Student: What is the target, and where does the binder sit?

Tutor: It is the archaeal transcription factor Pcc1. The binder, an antibody Fv, is modelled against a site made mostly of beta strands. All structures and binding changes here come from computer prediction, not from lab measurement.

Student: The target sequence is: MVYHASLTLESPKTGIILSAIEKTGIPDRKRISIKTEKAGNSLKVMIEAKDPVALRAGLNSFMNLYNLSDNIIKGIVYGRKR

The starting Fv is: VH: EVQLQQSGPVLVKPGASVKISCKASGYTFTQSFMHWVRQSNGKSLEWIGRIWPGDGDTSYKHNFKDKASLTVDKSSSTAYMELHSLTSEDSAVYYCARSSFLYWGQGTTLTVSS VL: QAVVTQESALTTSPGETVTLTCRSSTGAIAPDQDANWVQEKPDHLFTGLIAGTNYRKPGVPARFSGSLIGDKAALTITGAQTEDEAIYFCALWDSYRAVFGGGTKLTVL

Co-folded model of the target and the binder:
Amino acid sequence: MVYHASLTLESPKTGIILSAIEKTGIPDRKRISIKTEKAGNSLKVMIEAKDPVALRAGLNSFMNLYNLSDNIIKGIVYGRKR
Amino acid sequence: EVQLQQSGPVLVKPGASVKISCKASGYTFTQSFMHWVRQSNGKSLEWIGRIWPGDGDTSYKHNFKDKASLTVDKSSSTAYMELHSLTSEDSAVYYCARSSFLYWGQGTTLTVSS
Amino acid sequence: QAVVTQESALTTSPGETVTLTCRSSTGAIAPDQDANWVQEKPDHLFTGLIAGTNYRKPGVPARFSGSLIGDKAALTITGAQTEDEAIYFCALWDSYRAVFGGGTKLTVL
Repeated sequence: MVYHASLTLESPKTGIILSAIEKTGIPDRKRISIKTEKAGNSLKVMIEAKDPVALRAGLNSFMNLYNLSDNIIKGIVYGRKR
Repeated sequence: EVQLQQSGPVLVKPGASVKISCKASGYTFTQSFMHWVRQSNGKSLEWIGRIWPGDGDTSYKHNFKDKASLTVDKSSSTAYMELHSLTSEDSAVYYCARSSFLYWGQGTTLTVSS
Repeated sequence: QAVVTQESALTTSPGETVTLTCRSSTGAIAPDQDANWVQEKPDHLFTGLIAGTNYRKPGVPARFSGSLIGDKAALTITGAQTEDEAIYFCALWDSYRAVFGGGTKLTVL
């Protein structure tokens, strides 16, 4: 059972955010993975974890670490991946 | 410039397996999803699945979970799709496409005929 | 499972503005369902045009633009040309899976 969250970010700053993700990642990387997909100013960030507590903690740490605000985040989708 | 070069057309008998390749160039192969799509004679496009080449993680459309197996070879920047237990209904043109579907391979025609 | 619907065919003339639409069976297109537009020309030649709803691929003519109009995604060709005669597919995200529409055959007469 894999739990996931997907954020869609829209900003002129998404290139900078992507570079920071590639260099720094997310705290507790052993319990979570991160993948990205960029199209212009749109950046989709996909975070996966083996349990829902790790996913929630990873997502919160990611949003805080990269100082994401409501005006950049265009959508969040989460669920289970069988 | 981004390029996706696919292997050539394939003619096989029902029940066979086939492996289609997609060699990528012009971008960082391990940092972009590779998608696979097919177009059947009905002209519709069906998304088959995707792979993250950096770690080999895959996701499939439900009806393709037992039909397709996606892999990569990072050293050659090549993605593969293996199709199993082929029937005539699997005859189609198969494409690799880079994430966001902006860049496509030229297609690989698969014909399954007795 | 979402169904993505497009006009089956549209006819326009050179120099006219034409808009193709793309609709999800689940309702208005959500921010995470980003629309992608792909052109198919004869002999199975697929070319991406638009990703992320409104990002035009480098090299695609500026007459192609993407947007949201009401509940739908839209591809607008401002000043259609005869070489724009093609089949246009949209793809929407359903969770982490892509769903293609049936395609719109655009005729330019």

I'll write HC and LC for its heavy and light chains, each numbered sequentially. HC Phe33 rests on target Lys35 and Met46, and LC Tyr96 on target His4 and Lys81. Does HC F33Y with LC Y96K damage the interface?

Tutor: Yes, binding likely suffers badly, so the start remains the running best. No reliable pose emerges. A lysine near target Lys81 could be repelled, but either mutation may be responsible.

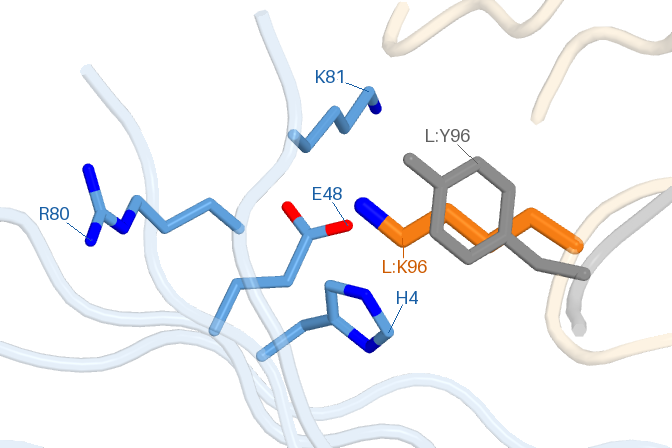
LC Y96K overlaid on the earlier pose, with the old side chain gray, the new one orange, and target His4, Glu48, Arg80 and Lys81 blue. Dashes in these pictures mark polar contacts in a single prediction; only those that persist from model to model count as bonds in the text.

Student: HC Gln31, in CDR-H1, only grazes target Glu22 and Thr36. Would I regret ordering HC Q31H?

Tutor: Probably; predicted binding gets worse. The variant cannot be placed with confidence, and such faint original contacts don't explain the loss.

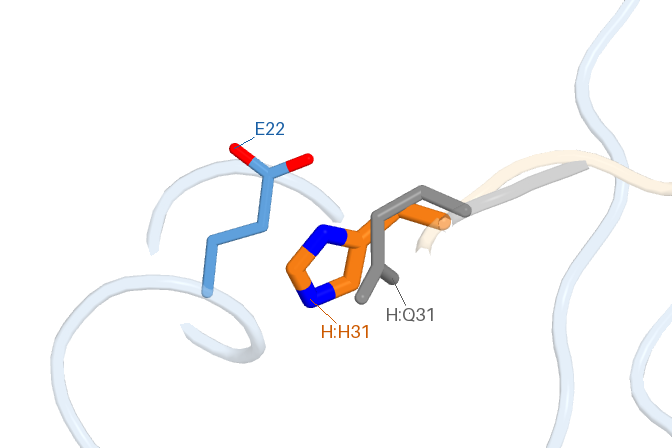
HC Q31H beside target Glu22.

Student: In CDR-H2, HC Asp55 forms a salt bridge with target Lys35, and HC Thr58 brushes target Lys81. Tell me what HC D55E with HC T58I does to affinity.

Tutor: It lowers predicted affinity sharply, leaving the pose uncertain. The longer glutamate might misalign the salt bridge, though its effect can't be separated from the isoleucine's.

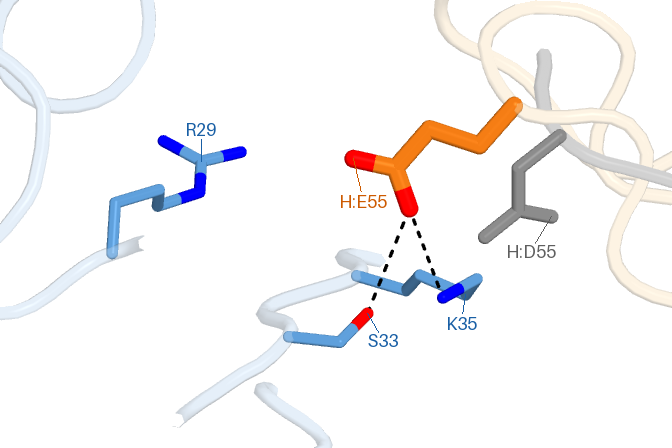
HC D55E with target Arg29, Ser33 and Lys35.

Student: HC Ser100, in CDR-H3, hydrogen-bonds to target Glu37, while LC Asp34 skims target Thr8, Ser42 and Lys44. Good or bad for binding: HC S100V with LC D34G?

Tutor: Very bad, by prediction, with no dependable pose. Valine lacks the hydroxyl and glycine may loosen CDR-L1; either could matter.

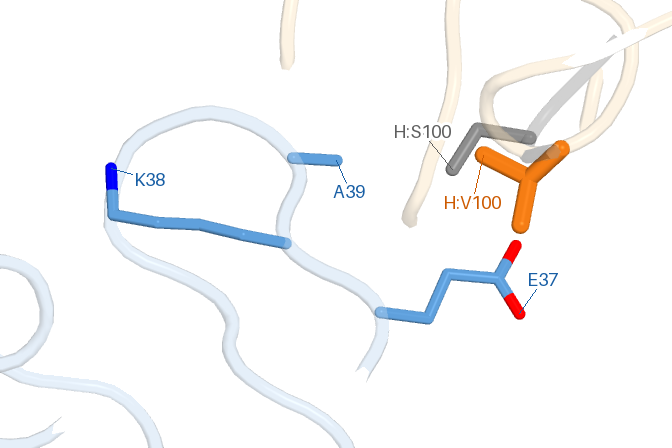
HC S100V overlaid on the earlier pose, near target Glu37, Lys38 and Ala39.

Student: HC Asp57 pairs with target Lys35 and Lys81, though it lies near target Glu48. LC Pro31 leans on target Lys74. Does HC D57F with LC P31R harm the interface?

Tutor: Yes, binding likely suffers. Without a trustworthy pose, I can only infer that removing an acid and adding a base suits this lysine-rich surface poorly.

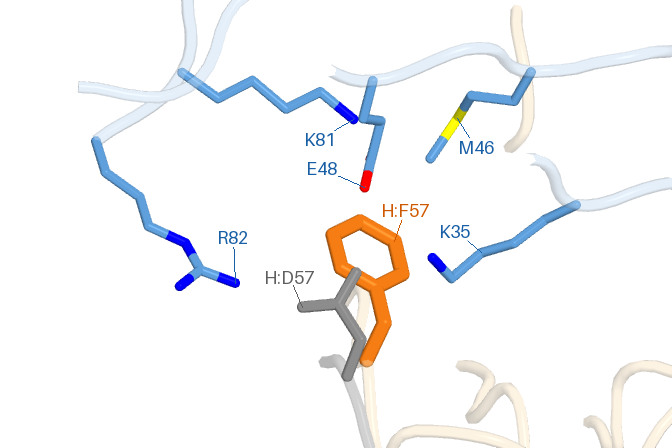
HC D57F among target Lys35, Met46, Glu48, Lys81 and Arg82.

Student: LC Ser95, in CDR-L3, has no consistent contact with the target. Is LC S95F something I'd regret ordering?

Tutor: No, it greatly improves predicted binding and becomes the running best. The ring lies against target Thr36, Lys44, Val45 and Met46. HC Ser99 gains a hydrogen bond to target Glu37, and LC Asp34 settles against target Lys44. On the other hand, that aspartate nears the like-charged target Glu37, and HC Phe33 loses target Met46. The phenylalanine probably buries nonpolar strand surface that serine cannot reach.

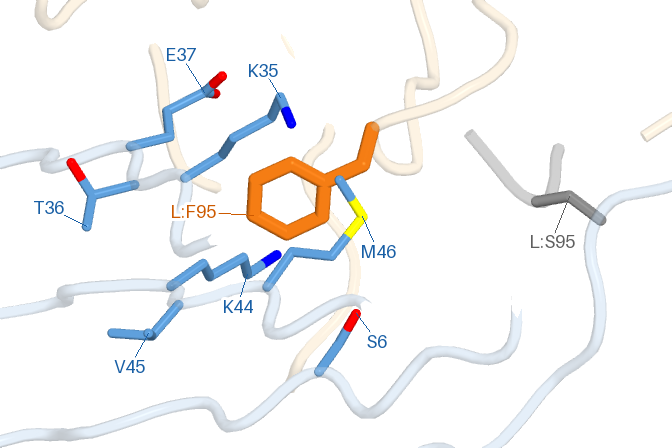
LC S95F, with the old binder overlaid on the new pose, among target residues including Thr36, Lys44, Val45 and Met46.

Student: With LC Phe95 carried forward, HC Ser59 in CDR-H2 makes no lasting target contact. What does HC S59W do to affinity?

Tutor: It is expected to lower it steeply. No convincing pose forms, perhaps because tryptophan is too bulky here.

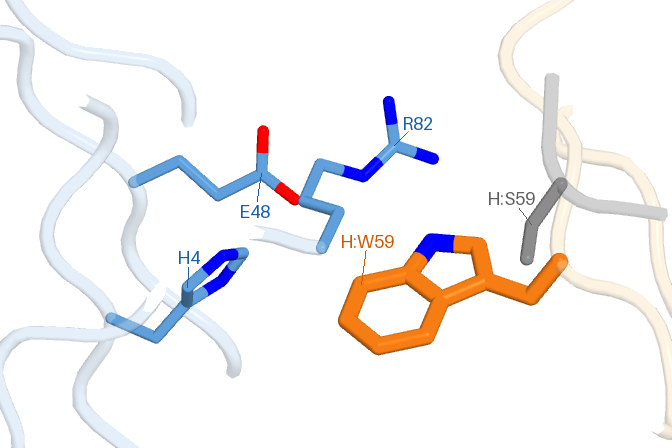
HC S59W near target His4, Glu48 and Arg82.

Student: HC Gln31 now rests on target Glu22, and HC Ser100 still hydrogen-bonds to target Glu37. Is HC Q31H with HC S100P good or bad for binding?

Tutor: Good, by prediction, and both join the running best. The histidine stays on target Glu22, and the proline trades the hydrogen bond for packing against target Glu37. LC Phe95 gains target Lys35 and loses Val45. Proline may stiffen CDR-H3 in a useful shape. HC Q31H alone fares worse, but that is without LC Phe95, so neither mutation can take the credit.

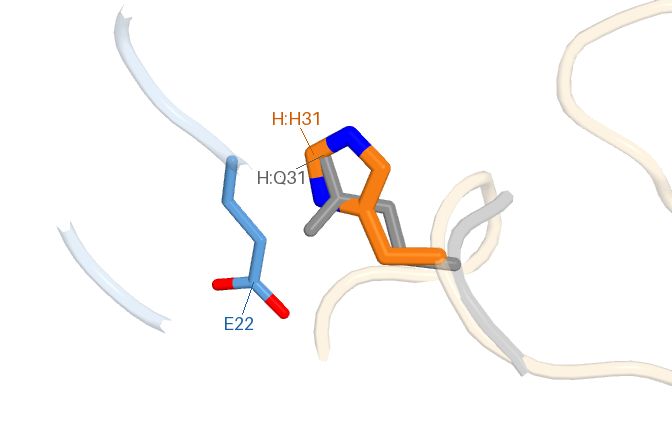
HC Q31H next to target Glu22.

Student: HC Ser59 now just reaches target Lys81, and LC Arg97 has no regular target contact. Does HC S59W with LC R97S damage the interface?

Tutor: Yes, binding likely suffers. The tryptophan lies against target Lys81 and Arg82, while LC Ser97 stays unengaged. The added contacts don't explain the drop; crowding or altered loop support might.

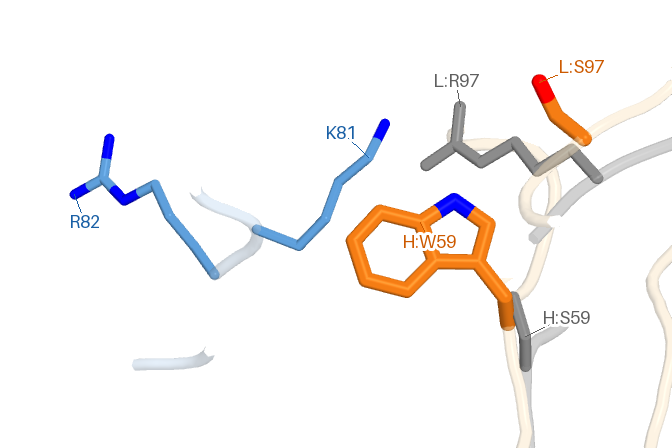
HC S59W and LC R97S with target Lys81 and Arg82.

Student: LC Asp32, in CDR-L1, lightly touches target Lys44 and Val77. Would I regret ordering LC D32E?

Tutor: Not really; predicted binding is about the same, and the running best stands. Glutamate reaches onto target Val77, while LC Phe95 loses target Lys35, possibly an even trade.

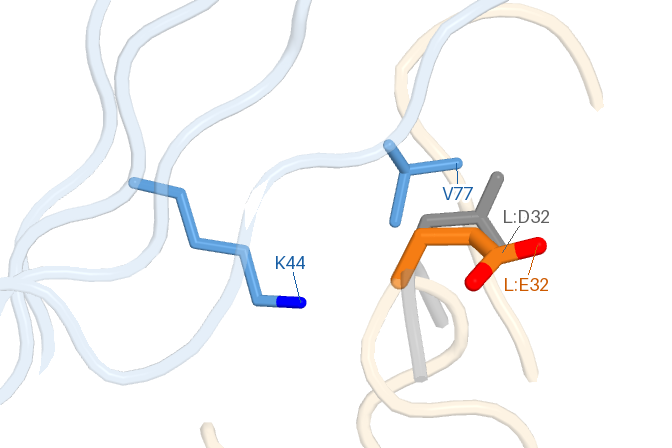
LC D32E near target Lys44 and Val77.

Student: HC Thr58 only brushes target Lys81. Tell me what HC T58E does to affinity.

Tutor: It leaves computed affinity essentially unchanged and isn't kept. The glutamate finds no stable partner on the target, so its charge presumably goes unused.

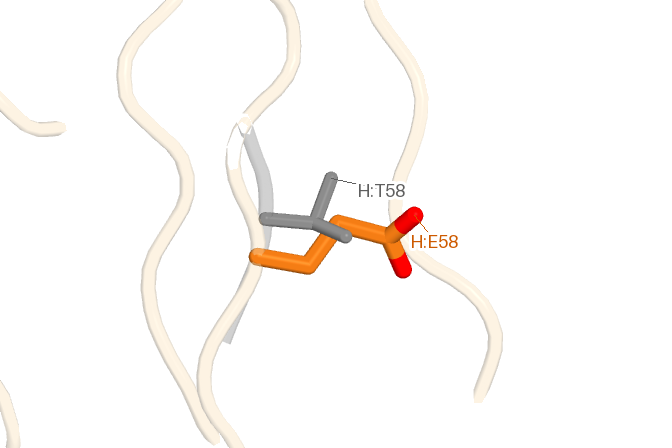
HC T58E, with no target residue close enough to draw.

Student: HC Phe33, in CDR-H1, sits against target Lys35. Good or bad for binding: HC F33M?

Tutor: Bad, as modelled. Methionine keeps that contact, and HC His31 gains hydrogen bonds to target Glu22 and, through backbone, Thr36. But HC Asp55 loses its salt bridge to target Lys35, and LC Asp34 no longer packs against target Lys44. The ring may position the target's Lys35 better than a flexible chain does.

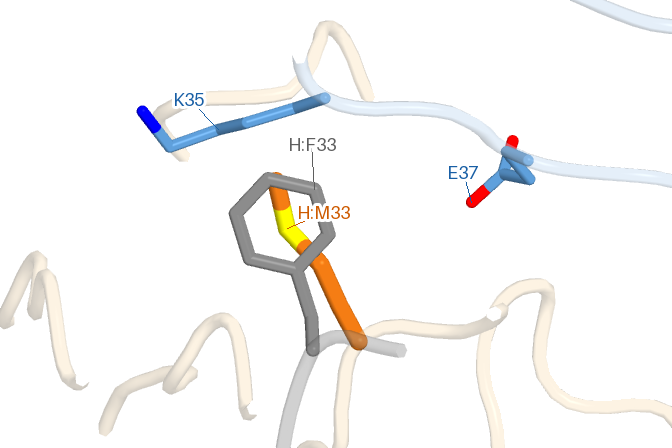
HC F33M beside target Lys35 and Glu37.

Student: HC Ser59 grazes target Lys81, as LC Asp32 does target Lys44 and Val77. Does combining HC S59W and LC D32E hurt the interface?

Tutor: Yes, binding likely weakens. Tryptophan meets target Lys81, glutamate meets target Val77, and LC Pro31 gains target Lys74, but LC Tyr96 loses a hydrogen bond to target Glu48. Since LC D32E alone is neutral, tryptophan is the likely cause.

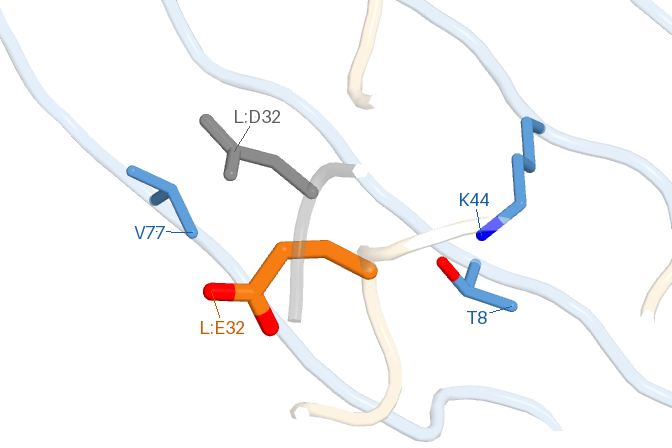
LC D32E with target Thr8, Lys44 and Val77.

Student: Back to HC Phe33, resting on target Lys35. Is HC F33Y alone an order I'd regret?

Tutor: Probably; predicted binding gets far worse. Tyrosine touches target Lys35 and Met46, but the binder shifts. New contacts form, including a hydrogen bond from HC Ser59 to target Lys81. However, LC Trp93 loses its hydrogen bond to target Glu37, and HC Asp57 and LC Asp34 lose their packing against target Lys35 and Lys44, respectively. The extra hydroxyl apparently can't fit without rearranging the interface.

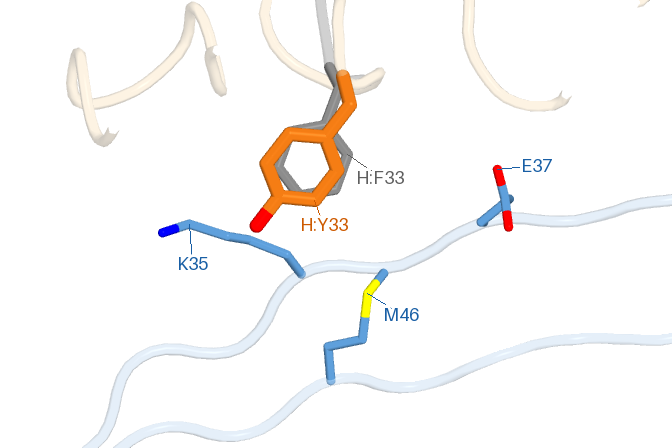
HC F33Y among target Lys35, Glu37 and Met46.

Student: Given HC Thr58's slight contact with target Lys81, what does HC T58A do to affinity?

Tutor: It leaves expected affinity about the same, so threonine stays. Alanine still skims that lysine, though LC Phe95 loses target Lys35. This side chain seems to contribute little.

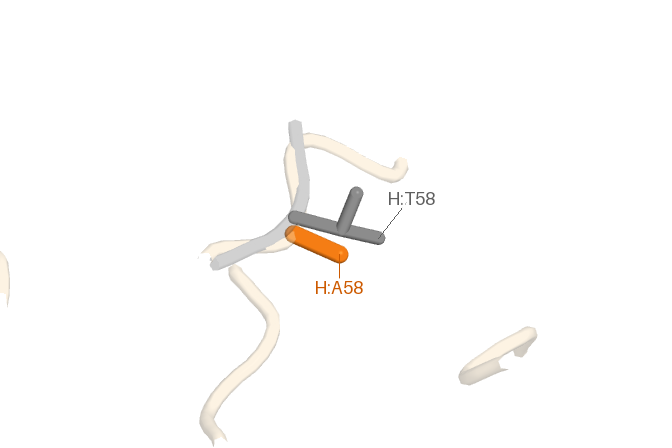
HC T58A, with no target residue within drawing range.

Student: LC Asp32 still only grazes target Lys44 and Val77. Is LC D32M good or bad for binding?

Tutor: Neither, by prediction, so it isn't carried forward. Methionine lies along target Ser6, Lys44 and Val77, and LC Asp34 is no longer close to target Glu37. Those changes look helpful, so the contacts don't explain the flat result.

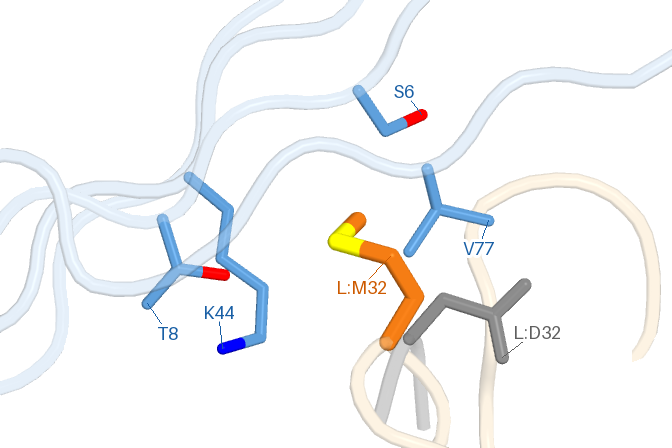
LC D32M with target Ser6, Thr8, Lys44 and Val77.

Student: Its neighbor LC Gln33 makes glancing contact with target Lys44. Does LC Q33D damage the interface?

Tutor: Yes, binding likely suffers severely. The aspartate holds no contact with the target, and the pose moves. LC Asp34 loses its packing against target Lys44, and LC Phe95 slips off target Lys35 and Thr36. A third consecutive acid, between LC Asp32 and Asp34, may distort the loop through repulsion.

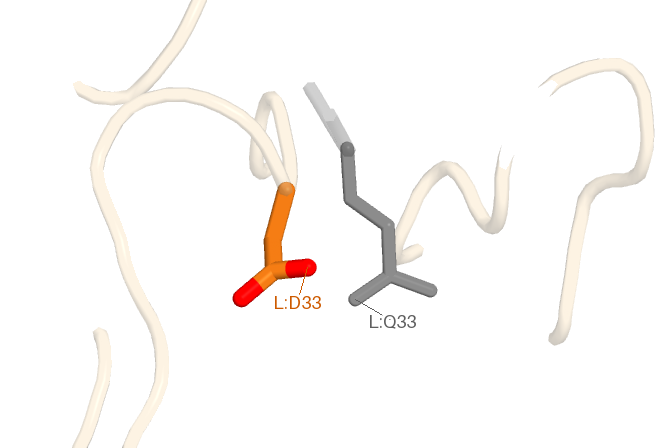
LC Q33D, with no target residue near enough to show.

Student: Which design is best overall?

Tutor: The one carrying LC S95F, HC Q31H and HC S100P. It is predicted to bind far better than the start, with a confidently modelled interface. Its sequence is: VH: EVQLQQSGPVLVKPGASVKISCKASGYTFTHSFMHWVRQSNGKSLEWIGRIWPGDGDTSYKHNFKDKASLTVDKSSSTAYMELHSLTSEDSAVYYCARSPFLYWGQGTTLTVSS VL: QAVVTQESALTTSPGETVTLTCRSSTGAIAPDQDANWVQEKPDHLFTGLIAGTNYRKPGVPARFSGSLIGDKAALTITGAQTEDEAIYFCALWDFYRAVFGGGTKLTVL

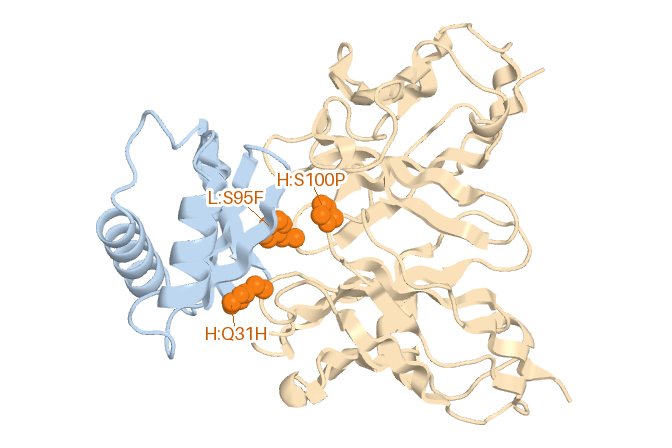
The whole final complex, with the target pale blue, the binder pale orange, and HC His31, HC Pro100 and LC Phe95 as orange spheres.

Student: So what does this target want from a binder?

Tutor: The predictions favor aromatic rings across its strands, with polar partners for its charged residues. The clearest gain is phenylalanine at LC 95, which ends up covering target Lys35, Thr36, Glu37, Lys44 and Met46. Beside it, LC Tyr96 lies on target His4, Met46 and Lys81 and hydrogen-bonds to target Glu48.

Target Lys35 is held by the rings of HC Phe33 and Trp52 and the acids HC Asp55 and Asp57, matching lysine's nonpolar stem and charged tip. Target Lys44 pairs with LC Asp34. Target Glu37 takes hydrogen bonds from HC Ser99 and LC Trp93, with HC Pro100 alongside. Further out, HC His31 meets target Glu22, and LC Tyr55 covers target Ala39 and Gly40. Most of these roles rest on modelled contacts rather than isolated mutations.

The predictions disfavor tyrosine or methionine at HC 33, tryptophan at HC 59 and aspartate at LC 33. HC 58 and LC 32 tolerate the single mutations tried but gain nothing. Added contacts alone are not enough: the favored designs cover the strands while keeping the network around target Lys35, Glu37 and Lys44 intact.